Researcher: Which surface of this NADAR domain-containing protein from Bacteroidales does the 76-residue minibinder cover?

Target: MSLHNQIKQYYPQYSDIQHYPADKCACIRKTTEEWGIFGNFFYAPIIVEGVTIDCTERLFHLMKFNANGEEGIKSEYAAKRGMAIKMHMKPIYKSHPEWLRNDWGAMVVDAMRFCLQTKYEQCEAFRKELERSKGLFIVEDETKRNEKKKADADSWGTNLVGNEYVGPNLLGRLLMELRDNGKLEYHLPADAFAFLQHLPVHVNK

Starting binder: SKEEEALIKEFISLAKEELALAKRKKANAKERLKKADGKTAEEIKMEILDYEDYIDGLEDMIANYKMMLAAVIAAQ

Folding the sequences together gives this model.
Amino acid sequence: MSLHNQIKQYYPQYSDIQHYPADKCACIRKTTEEWGIFGNFFYAPIIVEGVTIDCTERLFHLMKFNANGEEGIKSEYAAKRGMAIKMHMKPIYKSHPEWLRNDWGAMVVDAMRFCLQTKYEQCEAFRKELERSKGLFIVEDETKRNEKKKADADSWGTNLVGNEYVGPNLLGRLLMELRDNGKLEYHLPADAFAFLQHLPVHVNK
Amino acid sequence: SKEEEALIKEFISLAKEELALAKRKKANAKERLKKADGKTAEEIKMEILDYEDYIDGLEDMIANYKMMLAAVIAAQ
């Protein structure tokens, strides 16, 4: 089942298309550009139950594994940071679906809420940049990528269409909710952190 | 910290290796496209676009990690 269909089924409040005036947006593009810290690949290490994780993208992908995915979990944790995370997961979806949670669609948004909440709690720069963005819509800008592929925006983001960013903008909506409410609540399965049992425990003094 | 500095340097080095590999895979896909028919050719075109996006992301990541490295060094 596609991510789009999973959102429609389990998180229908996020499935609708949003329209944002382009001149009133904080746009998430590259990590090196303005607002780059809002992106999940930005280097912003977080600690989850004694384990250091380099960015929210890695944490999000690790949460996809069930307890039986030990080899996948260790491999993903050891995977080279940043964009390599995305390329590492492609063969796992194909070769070892049995390592992955079968309920991911029912928890995918709660998992991202957890990732962003954890980053918010532990990263002062992220909190300050969210504060600075007040008064702007936050959007994930997929325009350059999607023009090449002649594709609509995915569930996470938007494309520039005329003078508006158009798309579900799930990442931007979560970031605006976090900014405006000061927290993201989440409901995760009891075994959502089973992946941690297969990772080394990092004890900070 | 010294530990964070060493870690970031290692990741920059590994990311550069991955970048070189991604460029080779893109070049290989371009050669395969020359021999592909219309059915398979569209699939390979999408593969090339995926590698282009991946290469762009790796270059962005390297730049981000270099900035963090500079900040870690300056704090010492």
């Amino acid at each position: 089942m596609s991510l789009h269909n999973q959102i429609k089924q389990y998180y229908p409040q996020y499935s609708d298309i949003q329209h944002y005036p382009a001149d009133k947006c904080a746009c998430i593009r590259k990590t090196t550009e303005e607002w780059g810290i809002f992106g999940n690949f930005f280097y912003a290490p977080i600690i989850v139950e004694g384990v250091t994780i380099d960015c929210t993208e890695r944490l999000f992908h690790l949460m996809k594994f069930n307890a039986n995915g030990e080899e996948g979990i260790k491999s993903e944790y050891a995977a080279k940071r940043g964009m390599a995370i995305k390329m590492h997961m492609k063969p796992i979806y194909k070769s070892h679906p049995e390592w992955l949670r079968n309920d991911w669609g029912a928890m995918v948004v709660d998992a991202m809420r957890f990732c962003l909440q954890t980053k918010y709690e532990q990263c002062e720069a992220f909190r300050k940049e969210l504060e600075r963005s007040k008064g702007l819509f936050i959007v994930e800008d997929e325009t350059k990528r999607n023009e090449k592929k002649k594709a609509d925006a995915d569930s996470w983001g938007t494309n520039l269409v005329g003078n508006e960013y158009v798309g579900p903008n799930l990442l931007g909506r979560l970031l605006m909710e976090l900014r405006d409410n000061g927290k993201l609540e989440y409901h995760l399965p009891a075994d959502a952190f089973a992946f941690l049992q297969h990772l080394p425990v990092h004890v900070n003094k | 910290s010294k530990e964070e500095e060493a870690l970031i340097k290692e990741f920059i080095s590994l990311a550069k290796e991955e970048l070189a590999l991604a460029k080779r895979k893109k070049a290989n896909a371009k050669e395969r496209l020359k021999k592909a028919d219309g059915k398979t050719a569209e699939e390979i075109k999408m593969e090339i676009l995926d590698y282009e996006d991946y290469i762009d992301g790796l270059e962005d990541m390297i730049a981000n990690y270099k900035m963090m490295l500079a900040a870690v060094i300056a704090a010492q």

Modeller: Two binder helices lie across the target's loops at Lys30 to Thr32 and Phe41 to Tyr43, the stretch from Lys80 to Lys90, and a basic helical patch of Arg145, Lys148 and Lys149. Every structure and binding outcome here is computed rather than measured.

Researcher: Binder Met61 rests against target Gly82, and Tyr65 against target Tyr43. Does binding go down after M61Y+Y65N?

Modeller: Yes, predicted binding falls sharply, and the mutant has no reliable pose. A bulky ring may crowd position 61, or a small amide at 65 may leave Tyr43 uncovered, but the two effects cannot be separated.

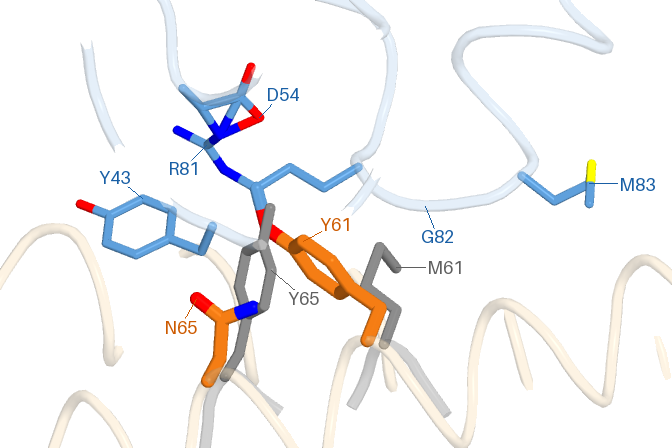
M61Y+Y65N, with old side chains in gray, new ones in orange, and target residues including Tyr43, Gly82 and Met83 in blue. Dashes in these pictures mark polar contacts in a single prediction; a bond that most other predictions lack is treated as absent in the text.

Researcher: Binder Asn64 touches target Thr31 and hydrogen-bonds to the Tyr43 backbone. Were the binder to carry N64E, how would it fare?

Modeller: Likely far worse than the parent sequence, the best design so far. No dependable pose emerges. Glutamate is longer and lacks the amide's hydrogen-bond donor, so it probably cannot keep that backbone bond.

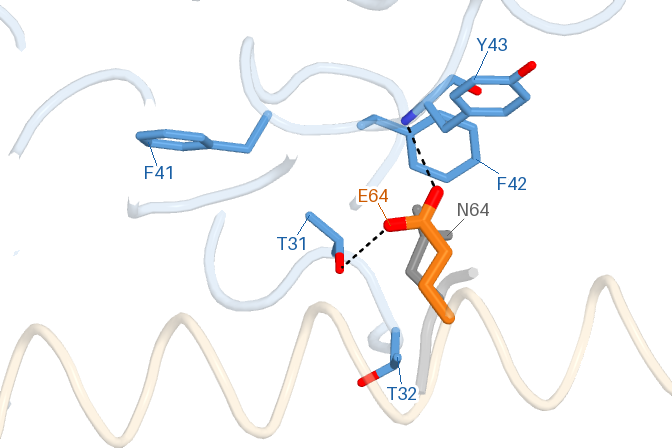
N64E beside target Thr31, Phe42 and Tyr43.

Researcher: Binder Leu7 only grazes target Arg81, while Leu14 leans on target Lys80. Judge L7Y+L14E: does binding drop?

Modeller: No, predicted binding climbs, and both mutations enter the parent sequence. Tyr7 lies against target Tyr43, Asp54 and Arg81, and its backbone hydrogen-bonds to Arg81. Glu14 forms a salt bridge with that same arginine. The ring's broader surface and the complementary charge may both help, though neither is tested alone.

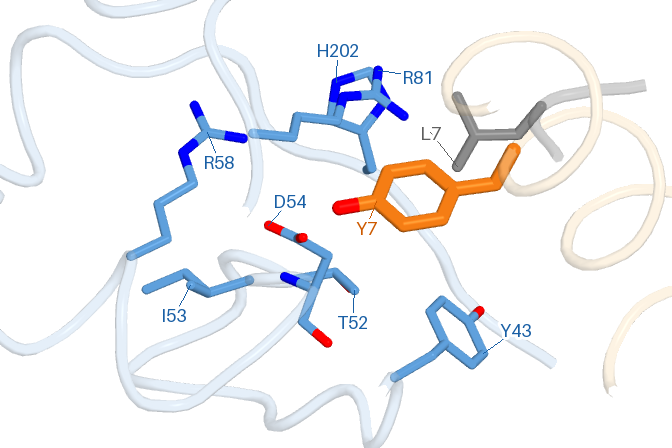
L7Y near target Tyr43, Thr52, Asp54 and Arg81.

Researcher: Binder Met46 touches target Lys149. Asp60 sits against target Lys30 and Thr31, hydrogen-bonding to the side chains and backbones of Thr31 and Thr32. Which way does M46E+D60Q shift affinity?

Modeller: Downward; affinity is predicted to drop. Glu46 finds no lasting partner, despite the nearby lysine. Gln60 still touches Lys30 and bonds to Thr31 through its own backbone, but the aspartate's hydrogen bonds vanish, and binder Met68 leaves target Phe42. Losing those bonds is a plausible cause, although M46E may contribute.

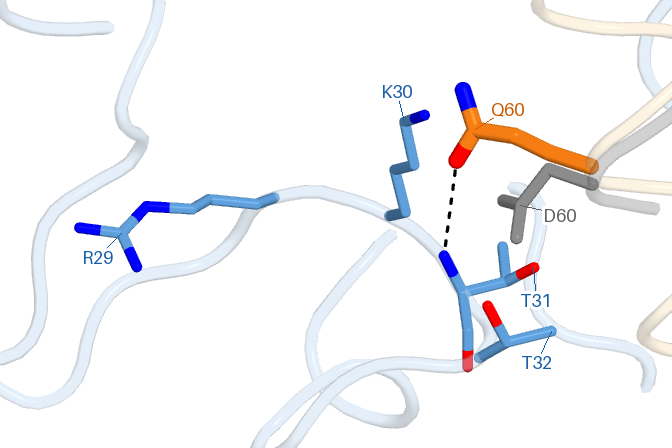
D60Q beside target Lys30, Thr31 and Thr32.

Researcher: In the parent sequence, Asn64 now touches target Phe42 as well as Thr31, and still bonds to the Tyr43 backbone. For N64Y, what is the direction of any change?

Modeller: Downward: modelled binding deteriorates greatly. Tyr64 contacts all three residues but loses the backbone bond. Binder Ile8 also parts from target Tyr43, and hydrogen bonds disappear between binder Tyr65 and target Asp54, and between the Asp60 backbone and Thr31. The ring seems to unsettle its neighbours without replacing the amide's role.

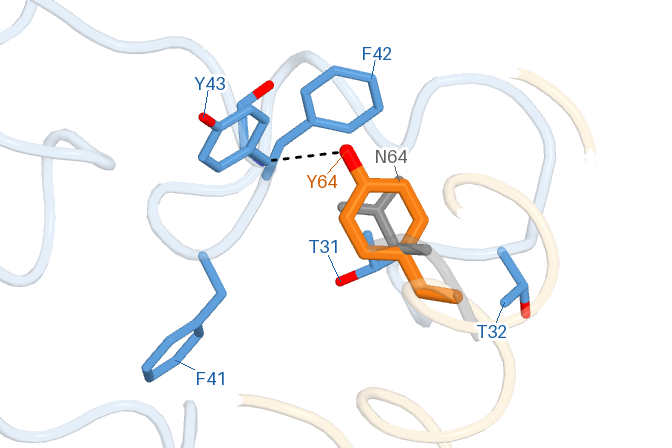
N64Y among target Thr31, Phe42 and Tyr43.

Researcher: And were that same backbone-bonding asparagine replaced through N64V, how would the binder fare?

Modeller: Far worse than the parent sequence, by prediction, with no trustworthy pose. Valine is compact but its side chain cannot hydrogen-bond, which suggests that small size alone is insufficient here.

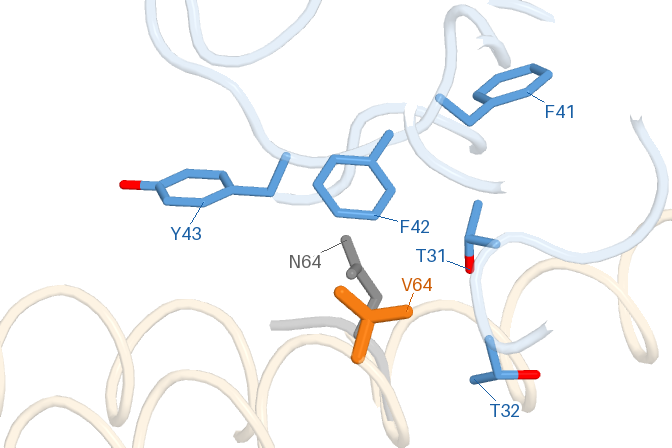
N64V near target Thr31, Phe42 and Tyr43.

Researcher: Binder Met61 now nestles against target Phe41, Gly82 and Met83. Judge M61Q: does binding drop?

Modeller: No, computed binding climbs, so M61Q joins the parent sequence. Gln61 stays against Gly82 and Met83 and adds a hydrogen bond to the Met83 backbone. Elsewhere, binder Glu3 gains a salt bridge with target Lys205. Glutamine has roughly methionine's reach, so it probably fills the same space while satisfying a polar backbone group.

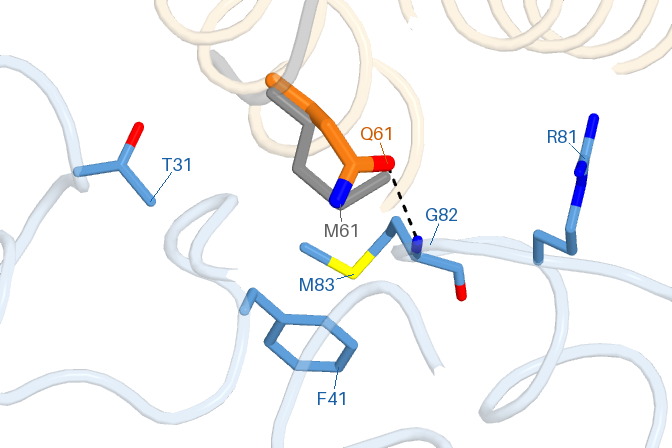
M61Q beside target Phe41, Gly82 and Met83.

Researcher: Binder Met68 lies on target Phe42 and Tyr43. Predict the direction in which M68N shifts affinity.

Modeller: Neither direction; predicted affinity is about unchanged, and Met68 stays. Asn68 keeps Tyr43 but loses Phe42, and the Glu3 salt bridge goes too. Neither lost contact appears to count for much.

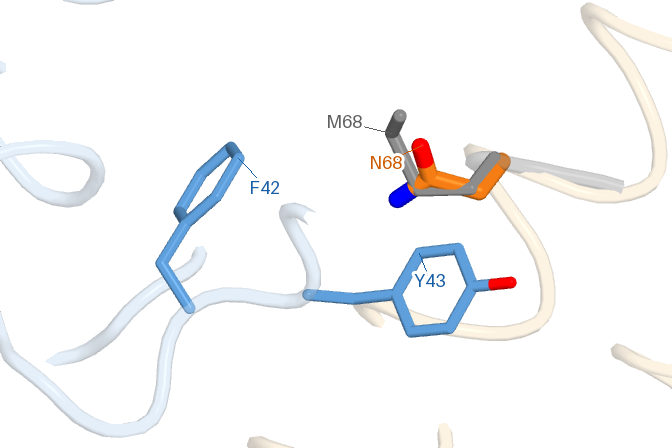
M68N next to target Phe42 and Tyr43.

Researcher: Binder Asp53 touches target Arg145. For D53E, which way does binding move, if at all?

Modeller: No clear change is predicted, so Asp53 remains. The longer Glu53 makes salt bridges with target Arg145 and Lys149, while Glu3 loses its own. Surface charge pairs often barely repay the cost of shedding water and fixing flexible side chains, which may apply here.

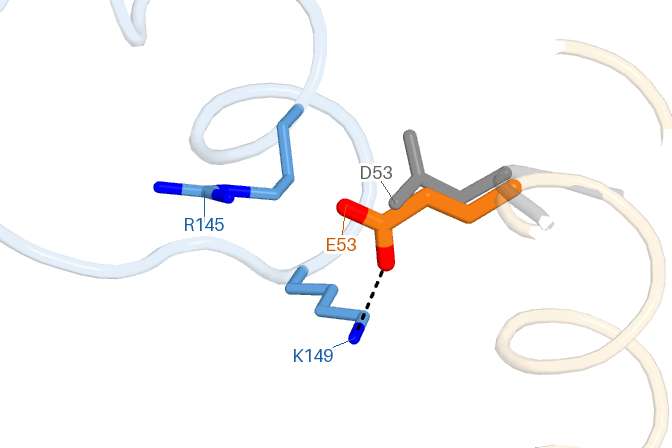
D53E facing target Arg145 and Lys149.

Researcher: Binder Glu18 touches target Ala84 and hydrogen-bonds to His88, while Tyr65 rests on target Tyr43. Does binding go down after E18N+Y65L?

Modeller: Yes, it is predicted to go down a long way. Asn18 only brushes Ala84, Leu65 still meets Tyr43, and the Glu3 salt bridge is absent. Asparagine may be too short, or leucine a poor substitute for tyrosine's ring and hydroxyl; this pair cannot tell us which.

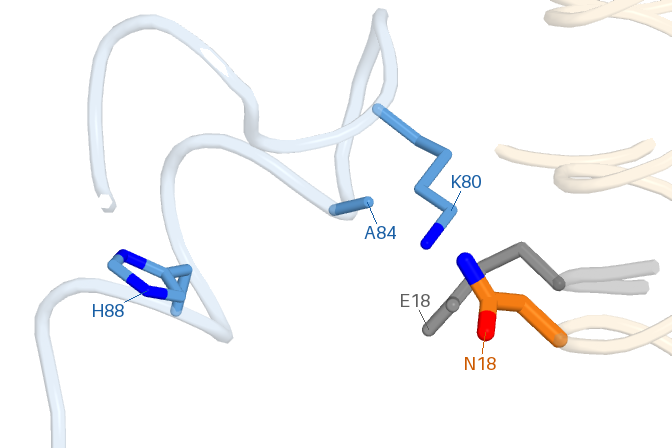
E18N near target Lys80, Ala84 and His88.

Researcher: Binder Asp60 holds its hydrogen bonds to target Thr31 and Thr32. Were the binder to carry D60Y alone, how would it fare?

Modeller: Likely far worse than the parent sequence. Tyr60 touches target Lys30 and Thr32, and its backbone bonds to Thr31, but the carboxylate's network is gone. Binder Leu49 leaves target Lys148 and Glu3 loses its salt bridge, though Glu18 gains one with target Lys80. The threonine loop apparently prefers a compact hydrogen-bond acceptor to a large ring.

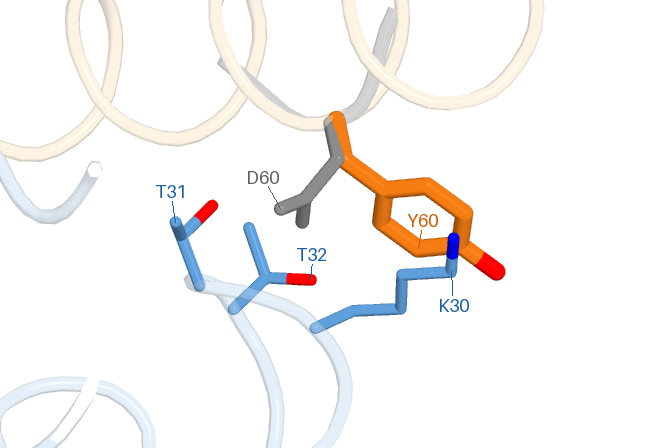
D60Y beside target Lys30, Thr31 and Thr32.

Researcher: Binder Phe11 contacts target Tyr43, Asp54 and Arg81. Which way does F11L shift affinity?

Modeller: Upward; affinity is expected to rise, and F11L is carried forward. Leu11 touches the same three residues, while binder Tyr7 gains contact with target Pro45 and the Glu3 salt bridge lapses. The smaller side chain may let Tyr7 settle more snugly, although the contacts at position 11 do not themselves explain the gain.

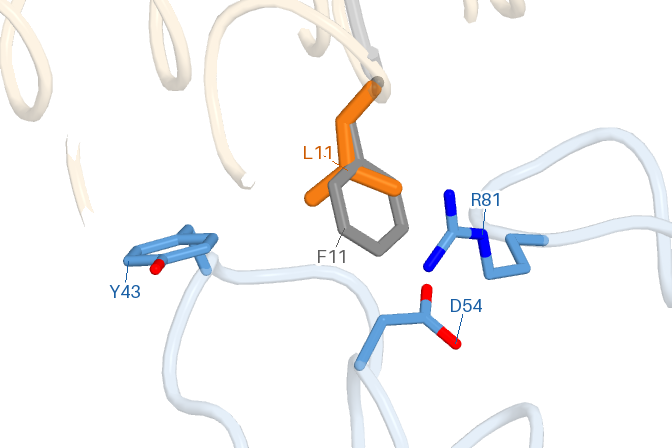
F11L among target Tyr43, Asp54 and Arg81.

Researcher: Binder Ile8 sits against target Tyr43. For I8Y, indicate the direction of any change.

Modeller: Downward: predicted binding deteriorates severely. Tyr8 still touches Tyr43, but binder Glu4 loses its hydrogen bond to that residue, Tyr7 leaves target Pro45, and Glu3 leaves target Lys205. The extra bulk probably disturbs how the first helix sits.

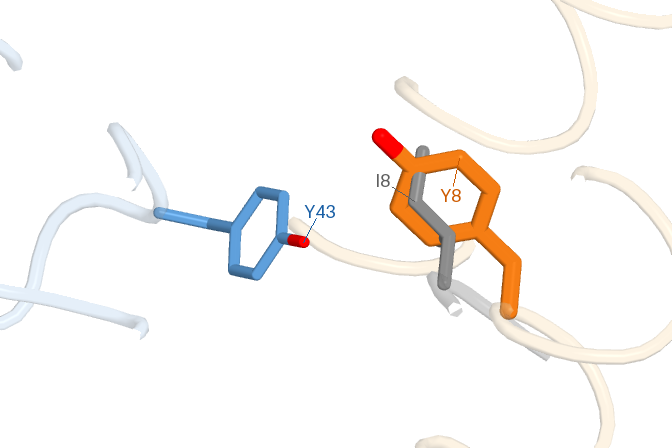
I8Y next to target Tyr43.

Researcher: Binder Glu18 contacts target Ala84 and His88, with a hydrogen bond to the histidine. Does binding go down after E18Q?

Modeller: No, it stays about level in the prediction, and Glu18 is kept. Gln18 retains only Ala84, so the His88 bond looks dispensable. That casts suspicion on Y65L in the earlier pair, without settling it, since asparagine is shorter than glutamine.

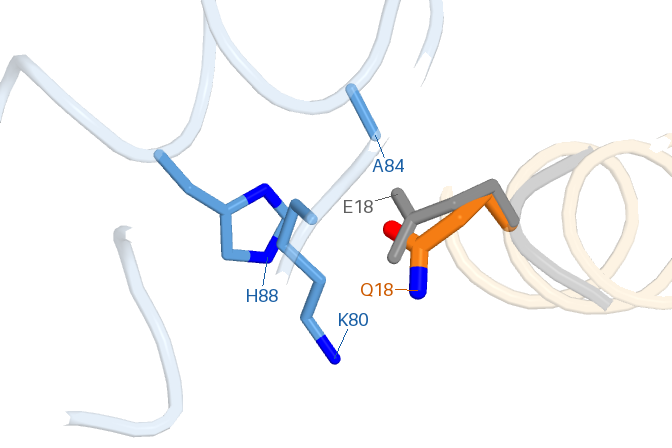
E18Q near target Lys80, Ala84 and His88.

Researcher: With binder Ile8 on target Tyr43 and Asp60 bonded to target Thr31 and Thr32, how would I8Y+D60S fare?

Modeller: Likely far worse than the parent sequence, and the modelled pose shifts. Tyr8 has no stable target contact, while Ser60 touches Thr31 and Phe42 and bonds to the Tyr43 backbone instead. Binder Glu4 and Tyr7 lose Tyr43, and Glu3 loses Lys205. Binder Leu49, Asp50 and Tyr51 gain contacts with target Arg145, Lys86 and Met87, respectively, apparently too little to compensate. I8Y is already harmful alone, so serine's share is uncertain.

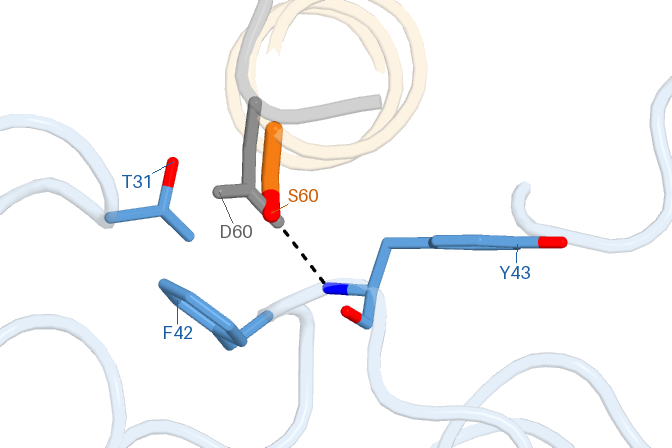
D60S near target Thr31, Phe42 and Tyr43, with the old binder laid onto the new pose.

Researcher: Which design ranks highest overall?

Modeller: The one carrying L7Y+F11L+L14E+M61Q, which is predicted to bind far better than the start, with a confidently modelled interface.

Final binder: SKEEEAYIKELISEAKEELALAKRKKANAKERLKKADGKTAEEIKMEILDYEDYIDGLEDQIANYKMMLAAVIAAQ

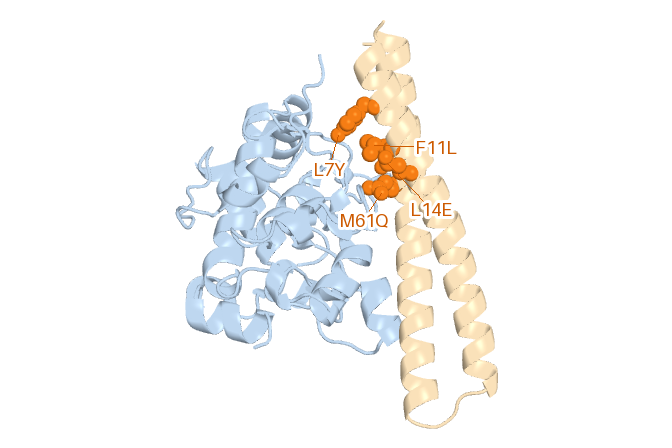
The whole final complex, with the target pale blue, the binder pale orange, and side chains that differ from the start as orange spheres.

Researcher: What does this target want from a binder?

Modeller: On the binder's second helix, the predictions favor polar side chains sized to meet the target's backbone: aspartate at 60 for Thr31 and Thr32, glutamine at 61 for Phe41 and Met83, and asparagine at 64 for Tyr43.

Around target Tyr43 they favor aliphatic residues at binder positions 8 and 11, alongside tyrosines at 7 and 65, with Glu14 pairing with target Arg81. The evidence for those last three comes only from paired mutations. Positions 18, 53 and 68 appear more forgiving, accepting glutamine, glutamate and asparagine, respectively.

The predictions argue against tyrosine at 8, 60 or 64, against giving up the hydrogen bonds of Asp60 or Asn64, and against assuming that extra salt bridges to the target's basic helical patch will strengthen binding.